The starting design is a nanobody set against an archaeal Mut7-C RNAse domain-containing protein. Its CDR3 lies across a largely hydrophobic surface, CDR2 rests on a neighbouring helix, and acidic CDR1 residues face basic target side chains. All structures and outcomes here are computed, reflecting predicted interface quality without experimental support.

Target sequence: MKFIADGMLGKLTRWLRMLGHNVKYSNKLDDTQLIKIAKKEHRTLLTRDLELYQQATAKGINALYLKGKTEAGKLAELAEKFKIKLEIDMATSRCPKCNTRIKPVSKETIADKVEKSTFQFYNNFWECPKCGQIYWQGAHWKRIRKTLEEAKKILEKSKRKKRNEN

Starting nanobody: EVQLVESGGGLVKPGGSLRLSCAASGFTLDDDENFWFRQAPGKEREFVSAIYDRDRTVYADSVKGRFTISRDNAKNSLYLQMNSLRAEDTAVYYCVTLEFEDFDFVKYWGQGTLVTVSS

The two are predicted to dock like this:
């Protein structure tokens, strides 16, 4: 999906990009610019600002007013509303920093771009062709998986609550 | 806040031993990649040892068989046991954690602890 996120959603932007979504973000864009870009580029506007949400919807822009206080909570709201898959596929991931599709790279080409111990220990690397940032699935991926599992639990609870109300 | 505090440095004779400690607060060491680096006077920082998932370890060739990295998750502490010390091991030793939270890389360094190996 294609999104544009307001300045309060920098962390969520990084998550959505890694999940494979095209997300435009800048903490320097004002409400008028956000609405203009959302309309011109057919992007769904993500915001925590109720007034911006109301302005966007009044102009026929697809938008989501996010209420979740954690990244897991916000990801669950997005998955419920837009049926976004809460699984990272590195083959379709986008660079969290610059929104460009990341690409698998041969280990030999990145020897000087990571710590020598990281290079020695891991075999699978991805590179952003625009900014050069290197990614790998190391021990730090435990926290990423935990957040995704938490989001899935929140989503499951929300679905059960809706069924029980009906 | 993230903090890394090293201790256990000092003056030791060649062939001697020291045990460095690094106490971590504000995060869990087991959730990140943890390292020891060192910097000798006038030289660039150099990798010494790393501990990865399932307590798997990597060592620089210059320290293999003499140094042992370990982690105590109950105390949230990283250790470096240094045996058979040599003059070339003289350096400031740094505890380092590479955090990758919300897909943002942040490297945290301790203040360092000085190890001097001299007769």
């Amino acid at each position: 999906m294609k999104f544009i996120a307001d300045g309060m959603l920098g962390k969520l932007t990084r998550w959505l990009r890694m999940l494979g979504h095209n997300v435009k973000y800048s903490n320097k864009l004002d409400d008028t610019q956000l609405i203009k870009i959302a309309k011109k580029e057919h992007r769904t506007l993500l915001t925590r600002d109720l007034e911006l949400y109301q302005q966007a919807t009044a102009k026929g822009i697809n938008a989501l007013y996010l209420k979740g206080k954690t990244e897991a909570g916000k990801l669950a709201e997005l998955a419920e509303k837009f049926k976004i898959k809460l699984e990272i596929d590195m083959a379709t991931s986008r660079c969290p920093k610059c929104n460009t599709r990341i690409k698998p790279v041969s280990k030999e080409t990145i020897a000087d771009k990571v710590e020598k111990s990281t290079f020695q220990f891991y075999n699978n690397f991805w590179e952003c062709p625009k900014c050069g940032q290197i990614y790998w699935q190391g021990a730090h991926w435990k926290r990423i998986r935990k957040t995704l599992e938490e989001a899935k639990k929140i989503l499951e609870k929300s679905k059960r609550k809706k069924r029980n109300e009906n | 806040e993230v903090q890394l505090v090293e201790s256990g440095g000092g003056l030791v004779k060649p062939g001697g031993s020291l045990r460095l400690s690094c106490a971590a607060s504000g995060f869990t060491l087991d959730d990140d990649e943890n390292f020891w680096f060192r910097q000798a006077p006038g030289k660039e920082r150099e990798f010494v040892s790393a501990i990865y998932d399932r307590d798997r370890t990597v060592y620089a060739d210059s320290v293999k068989g003499r140094f042992t990295i370990s982690r105590d998750n109950a105390k949230n502490s990283l250790y470096l046991q240094m045996n058979s010390l040599r003059a070339e091991d003289t350096a400031v030793y740094y505890c380092v954690t590479l955090e990758f939270e919300d897909f943002d890389f942040v490297k945290y360094w301790g203040q360092g602890t000085l190890v001097t190996v001299s007769s």

Numbering is sequential along each chain. The binder's Phe100, Phe103 and Phe105 cover a patch that includes target Trp15, Tyr135 and Ile144. Binder Tyr52 sits against target Ser117, Phe121 and Tyr122, while binder Asp30 and Asp32 pair with target Lys142 and Arg143. Each step is made on the best design so far, called the reference, and compared with it.

## Step 1: F35W

F35W in CDR1 scores above the starting design and becomes the reference. The phenylalanine only grazes target Ser117, whereas tryptophan hydrogen-bonds to it and lies against target Glu115. The indole's longer reach and NH donor probably explain the gain, which comes despite a lost salt bridge between binder Asp30 and target Lys142.

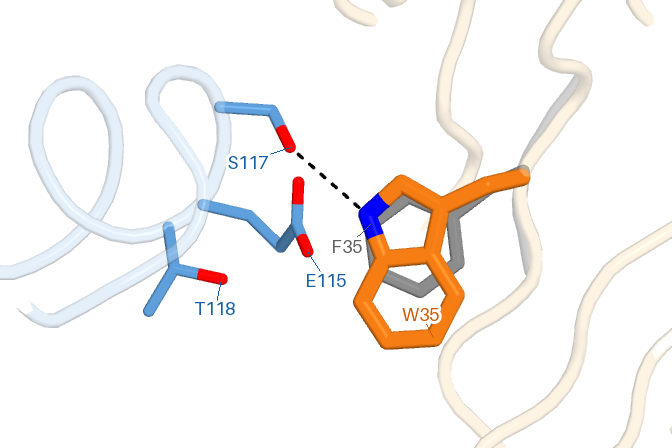
F35W, with the old side chain in gray, the new one in orange, and target Glu115, Ser117 and Thr118 in blue. These views use one predicted model apiece and draw its polar contacts as dashes; the text follows the consensus of the predictions, so the two can differ.

## Step 2: E33D

With E33D in CDR1, the design scores below the reference. Glutamate hydrogen-bonds to target Tyr122, Trp136 and the backbone of Ala139; aspartate keeps only Tyr122 as a partner. Since the charge is unchanged, the likely problem is shorter reach, and new salt bridges to target Lys142 elsewhere do not compensate.

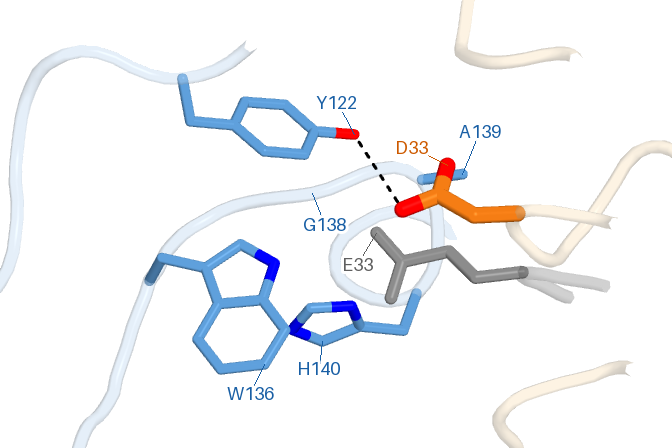
E33D beside target Tyr122, Trp136 and Ala139.

## Step 3: R56F

The CDR2 substitution R56F scores below the reference. Arginine lies against target Phe121, where another aromatic ring might seem suitable. The variant cannot be placed reliably on the target, however, so no new contacts are available to explain the drop.

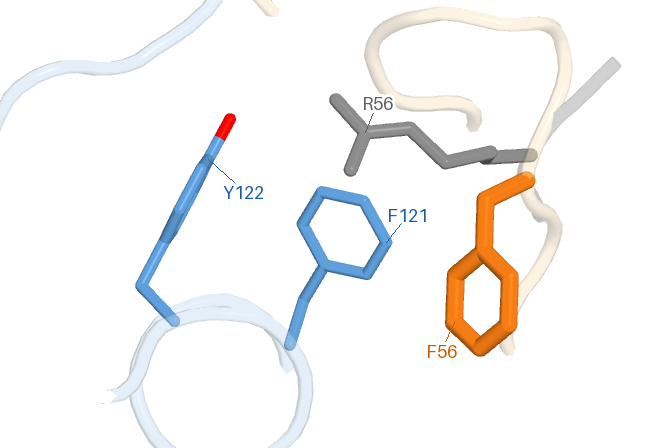
R56F near target Phe121 and Tyr122.

## Step 4: D53L

D53L, also in CDR2, scores below the reference. Aspartate only just reaches target Lys142, while leucine settles against target Ala139, and binder Trp35 loses contact with target Glu115. Removing a negative charge near a basic stretch may cost more than the small hydrophobic contact returns.

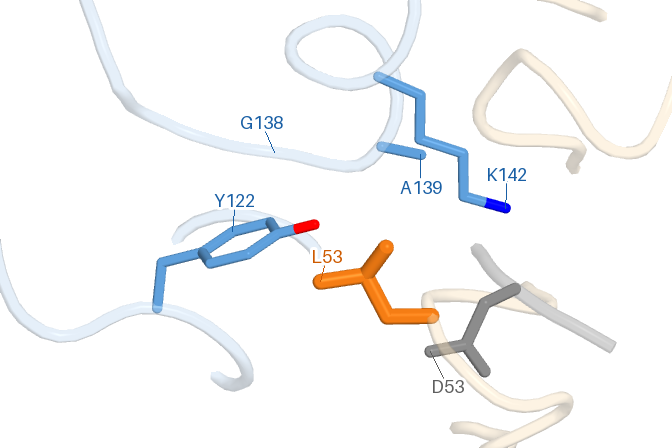
D53L with target Tyr122, Ala139 and Lys142.

## Step 5: F103S

F103S in CDR3 scores far below the reference. The phenyl ring nestles among target Arg14, Trp15, Met18, Ile88, Pro96, Trp141 and Ile144, and with serine no dependable binding mode emerges. A small polar side chain presumably leaves this mostly hydrophobic pocket unfilled.

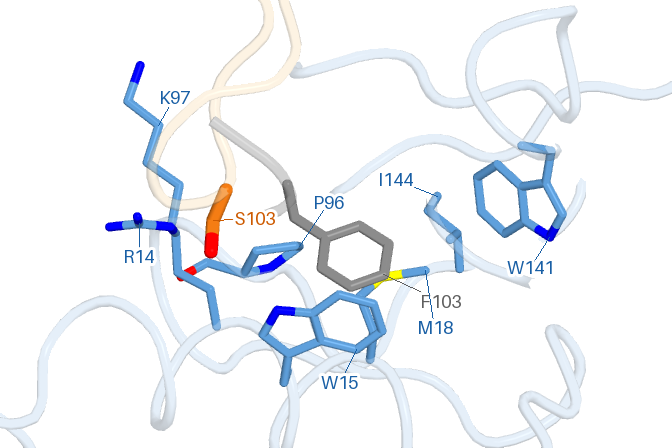
F103S, laid onto the earlier design's pose, among target Trp15, Met18, Pro96 and Ile144.

## Step 6: Y52I/F100W

Together, Y52I/F100W score below the reference. Isoleucine still touches target Ser117 and Phe121, but gives up tyrosine's hydrogen bonds to target Ser117 and Thr118. Tryptophan at binder position 100 stays on target His140 and Ile144, though its backbone no longer bonds to target Arg143. Lost polar contacts are a plausible cause, but neither substitution can be blamed individually.

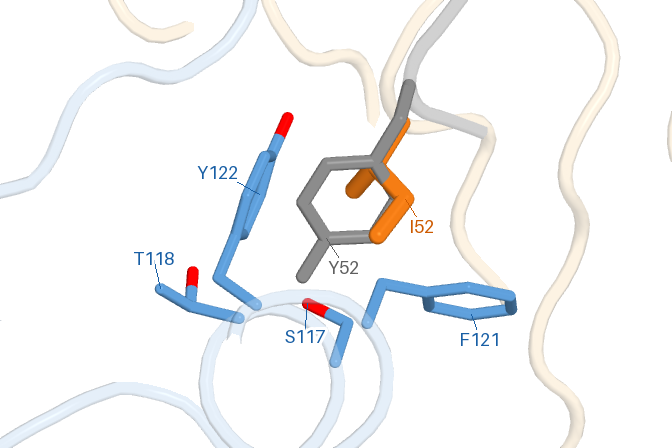
Y52I against target Ser117, Thr118, Phe121 and Tyr122.

## Step 7: D32E/F105E

The D32E/F105E variant scores far below the reference. Beforehand, binder Asp32 forms a salt bridge with target Arg143, and binder Phe105 rests on target Tyr135 and His140; afterwards, the nanobody's placement is uncertain. Putting a carboxylate against aromatic rings is the more drastic change chemically, although this step does not separate the effects.

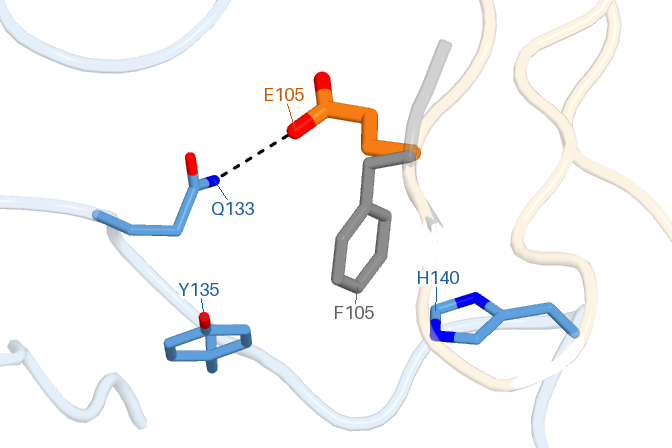
F105E beside target Gln133, Tyr135 and His140.

## Step 8: F100Q/F105W

F100Q/F105W in CDR3 scores below the reference. The original phenylalanines share target His140, with Phe100 also meeting target Ile144 and Phe105 target Tyr135. The variant yields no trustworthy pose, so the cause could be glutamine's polarity, tryptophan's bulk or both.

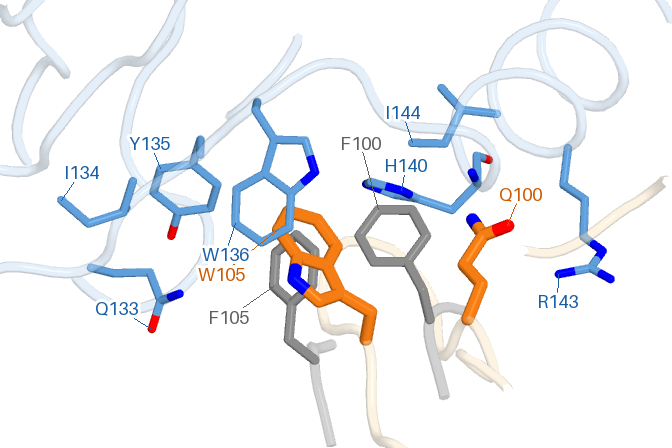
F100Q/F105W with target Tyr135, His140, Arg143 and Ile144.

## Step 9: E99R/D102N

E99R/D102N in CDR3 scores above the reference, and both substitutions are carried forward. Binder Glu99 has no stable target partner, and its replacement puts a positive charge near target Arg143. Binder Asn102 keeps aspartate's contact with target Lys11 and its backbone hydrogen bond to target Arg14, but lets go of target Trp15.

These local changes do not explain the improvement. It may come from adjustments elsewhere, as binder Asp31 engages target Arg143 and binder Phe100 reaches target Tyr135. Neither substitution can be credited alone.

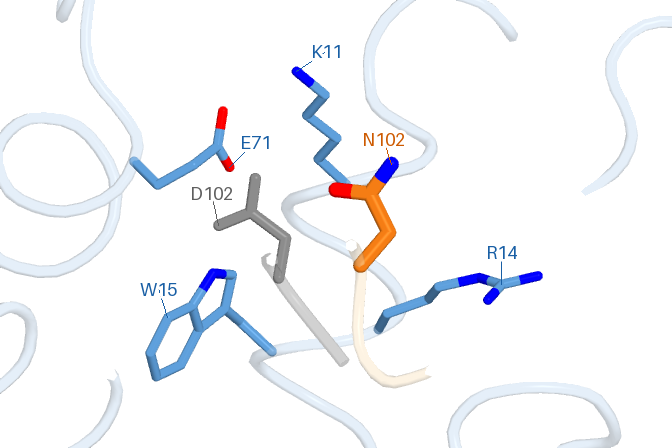
D102N near target Lys11, Arg14 and Trp15.

## Step 10: Y52W

Y52W scores below the updated reference. Tryptophan keeps the aromatic contacts with target Phe121 and Tyr122 and hydrogen-bonds to the latter, but loses tyrosine's bonds to target Ser117 and Thr118. Isoleucine loses these too, suggesting that the site favors a ring bearing a well-placed hydroxyl.

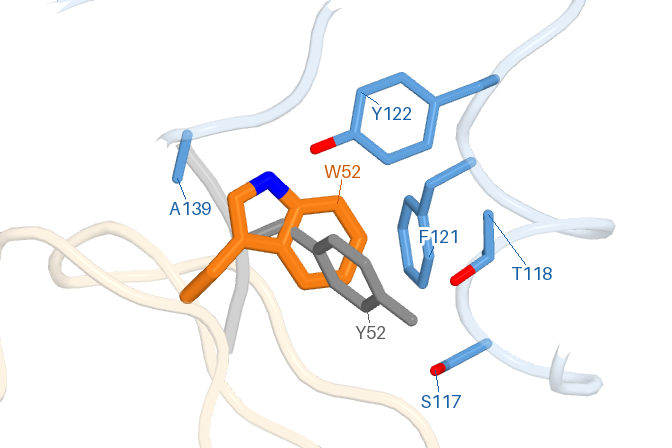
Y52W against target Ser117, Thr118, Phe121 and Tyr122.

## Step 11: F103L

With F103L, the design scores below the reference. Leucine retains contact with target Arg14, Trp15, Pro96 and Ile144 but not Met18. The penalty is milder than serine's, consistent with a hydrophobic side chain that fills the pocket only partly.

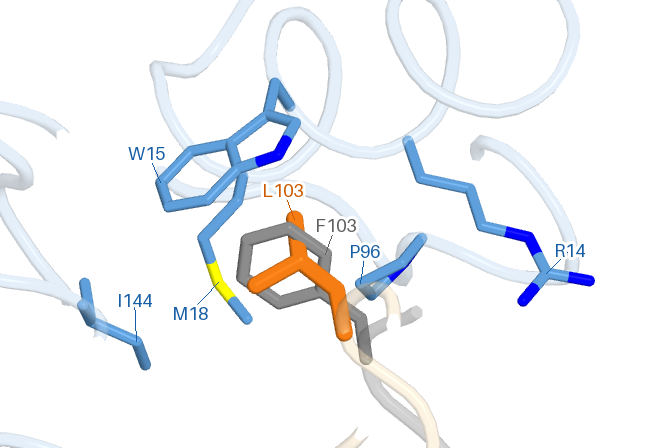
F103L among target Arg14, Trp15, Met18, Pro96 and Ile144.

## Step 12: D104L

The CDR3 substitution D104L scores below the reference. Aspartate forms a salt bridge with target Lys97, whereas leucine merely leans on that lysine and on target Arg14. Between these basic residues, a complementary charge appears to be worth more than added packing.

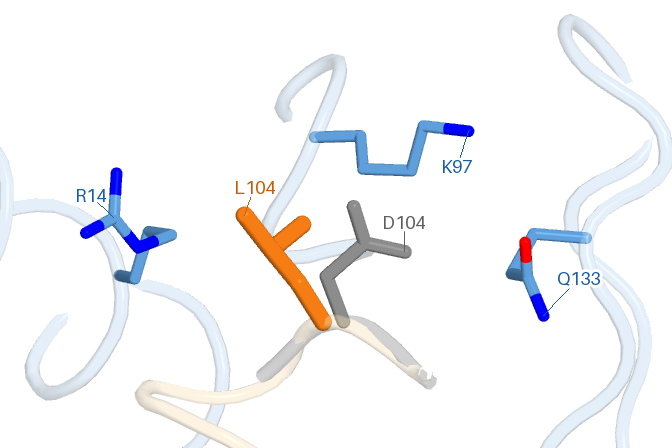
D104L beside target Arg14, Lys97 and Gln133.

## Step 13: L98R

L98R in CDR3 scores below the reference. Arginine preserves leucine's contact with target Trp136, adding a salt bridge to target Glu115 and a hydrogen bond to target Thr118. However, binder Phe100 and Phe105 come away from target Tyr135, and binder Glu33 loses its bond to target Trp136. The disturbance to neighbours seems to outweigh the local gains.

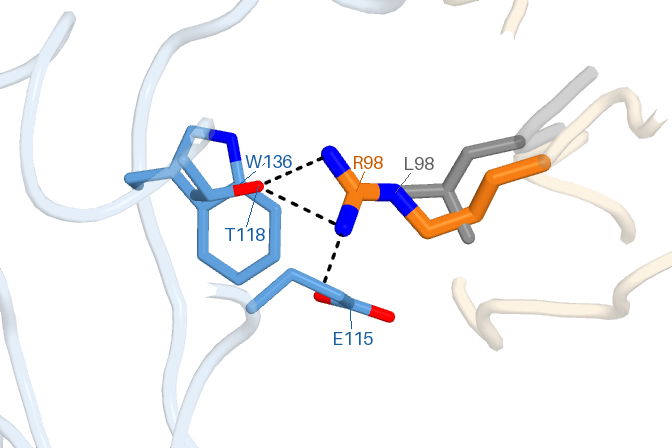
L98R with target Glu115, Thr118 and Trp136.

## Step 14: F105N

F105N scores far below the reference. Phenylalanine spans target Tyr135, Trp136 and His140, while asparagine reaches only Trp136. Here the position changes alone, which supports the inference that this aromatic surface needs a broad nonpolar partner, and that F105E contributes to the drop in step 7.

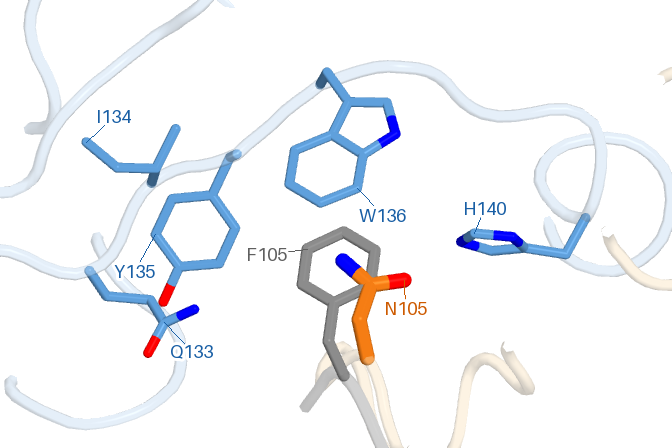
F105N beside target Tyr135, Trp136 and His140.

## Step 15: V58F

V58F in CDR2 scores above the reference and is carried forward. Valine touches only target Ser117; phenylalanine extends along that helix to Lys116, Gln120 and Phe121. Binder Arg56 also gains a hydrogen bond to the backbone of target Phe121. The wider coverage probably outweighs losses elsewhere, including the bond between binder Glu33 and target Trp136.

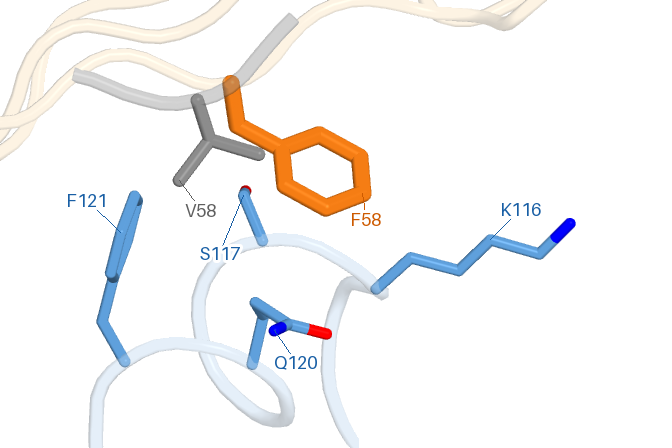
V58F against target Lys116, Ser117, Gln120 and Phe121.

## Step 16: F103W

The F103W variant scores below the new reference. Tryptophan keeps all of phenylalanine's partners and adds target Ile88 and Trp141. Yet CDR1 loses hydrogen bonds to the target backbone at Ala139 and His140, and binder Phe100 leaves target Tyr135. The larger ring may fit only by shifting the rest of the interface.

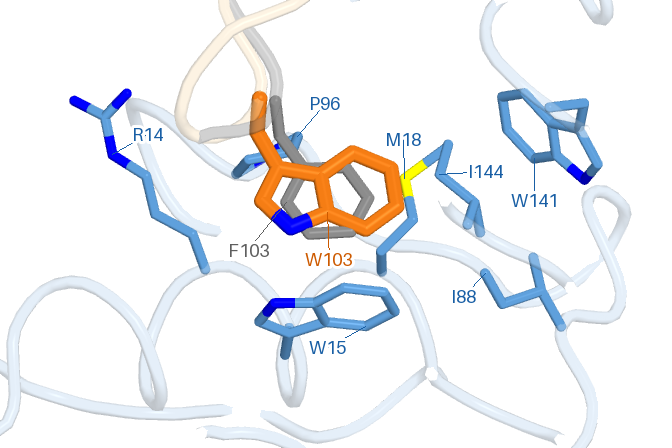
F103W among target Trp15, Met18, Ile88, Trp141 and Ile144.

## Step 17: F100L

F100L scores below the reference. Leucine stays on target His140 and Ile144 and picks up Trp141, but lacks phenylalanine's contact with target Tyr135 and its backbone hydrogen bond to target Arg143. A flat ring probably bridges this surface better than a branched chain.

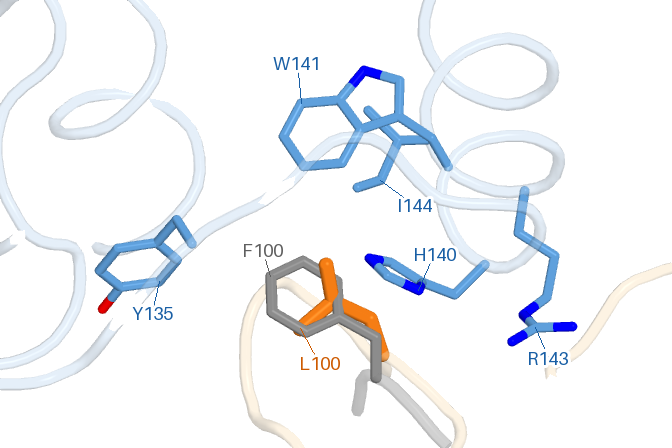
F100L with target Tyr135, His140, Trp141, Arg143 and Ile144.

## The resulting design

The best design of the series carries F35W/V58F/E99R/D102N. It scores far above the start, and its interface is predicted with confidence.

Final nanobody: EVQLVESGGGLVKPGGSLRLSCAASGFTLDDDENWWFRQAPGKEREFVSAIYDRDRTFYADSVKGRFTISRDNAKNSLYLQMNSLRAEDTAVYYCVTLRFENFDFVKYWGQGTLVTVSS

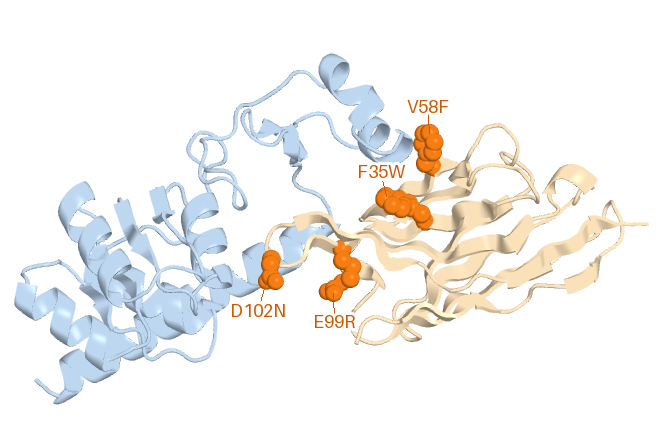
The whole final complex, with the target pale blue, the binder pale orange, and side chains that differ from the start as orange spheres.

## What this target wants

The predictions favor an aromatic core in CDR3. Binder Phe103 fills the pocket around target Trp15, Met18 and Pro96 and outscores both smaller and larger replacements, while binder Phe100 and Phe105 cover target Tyr135 and His140. Around target Ser117, the models prefer rings with reach: binder Tyr52 with its hydroxyl, flanked by Trp35 and Phe58.

At the edges, they favor acidic binder residues: Asp30 to Asp32 facing target Lys142 and Arg143, Asp104 facing target Lys97, and the longer glutamate at position 33. Binder Arg99 and Asn102 are supported only as a pair.

The predictions argue most strongly against small polar residues at binder positions 103 and 105. They also disfavor leucine in place of Asp53 or Asp104, phenylalanine in place of Arg56, and larger binder side chains, such as Arg98 or Trp103, that gain contacts of their own while their neighbours lose theirs.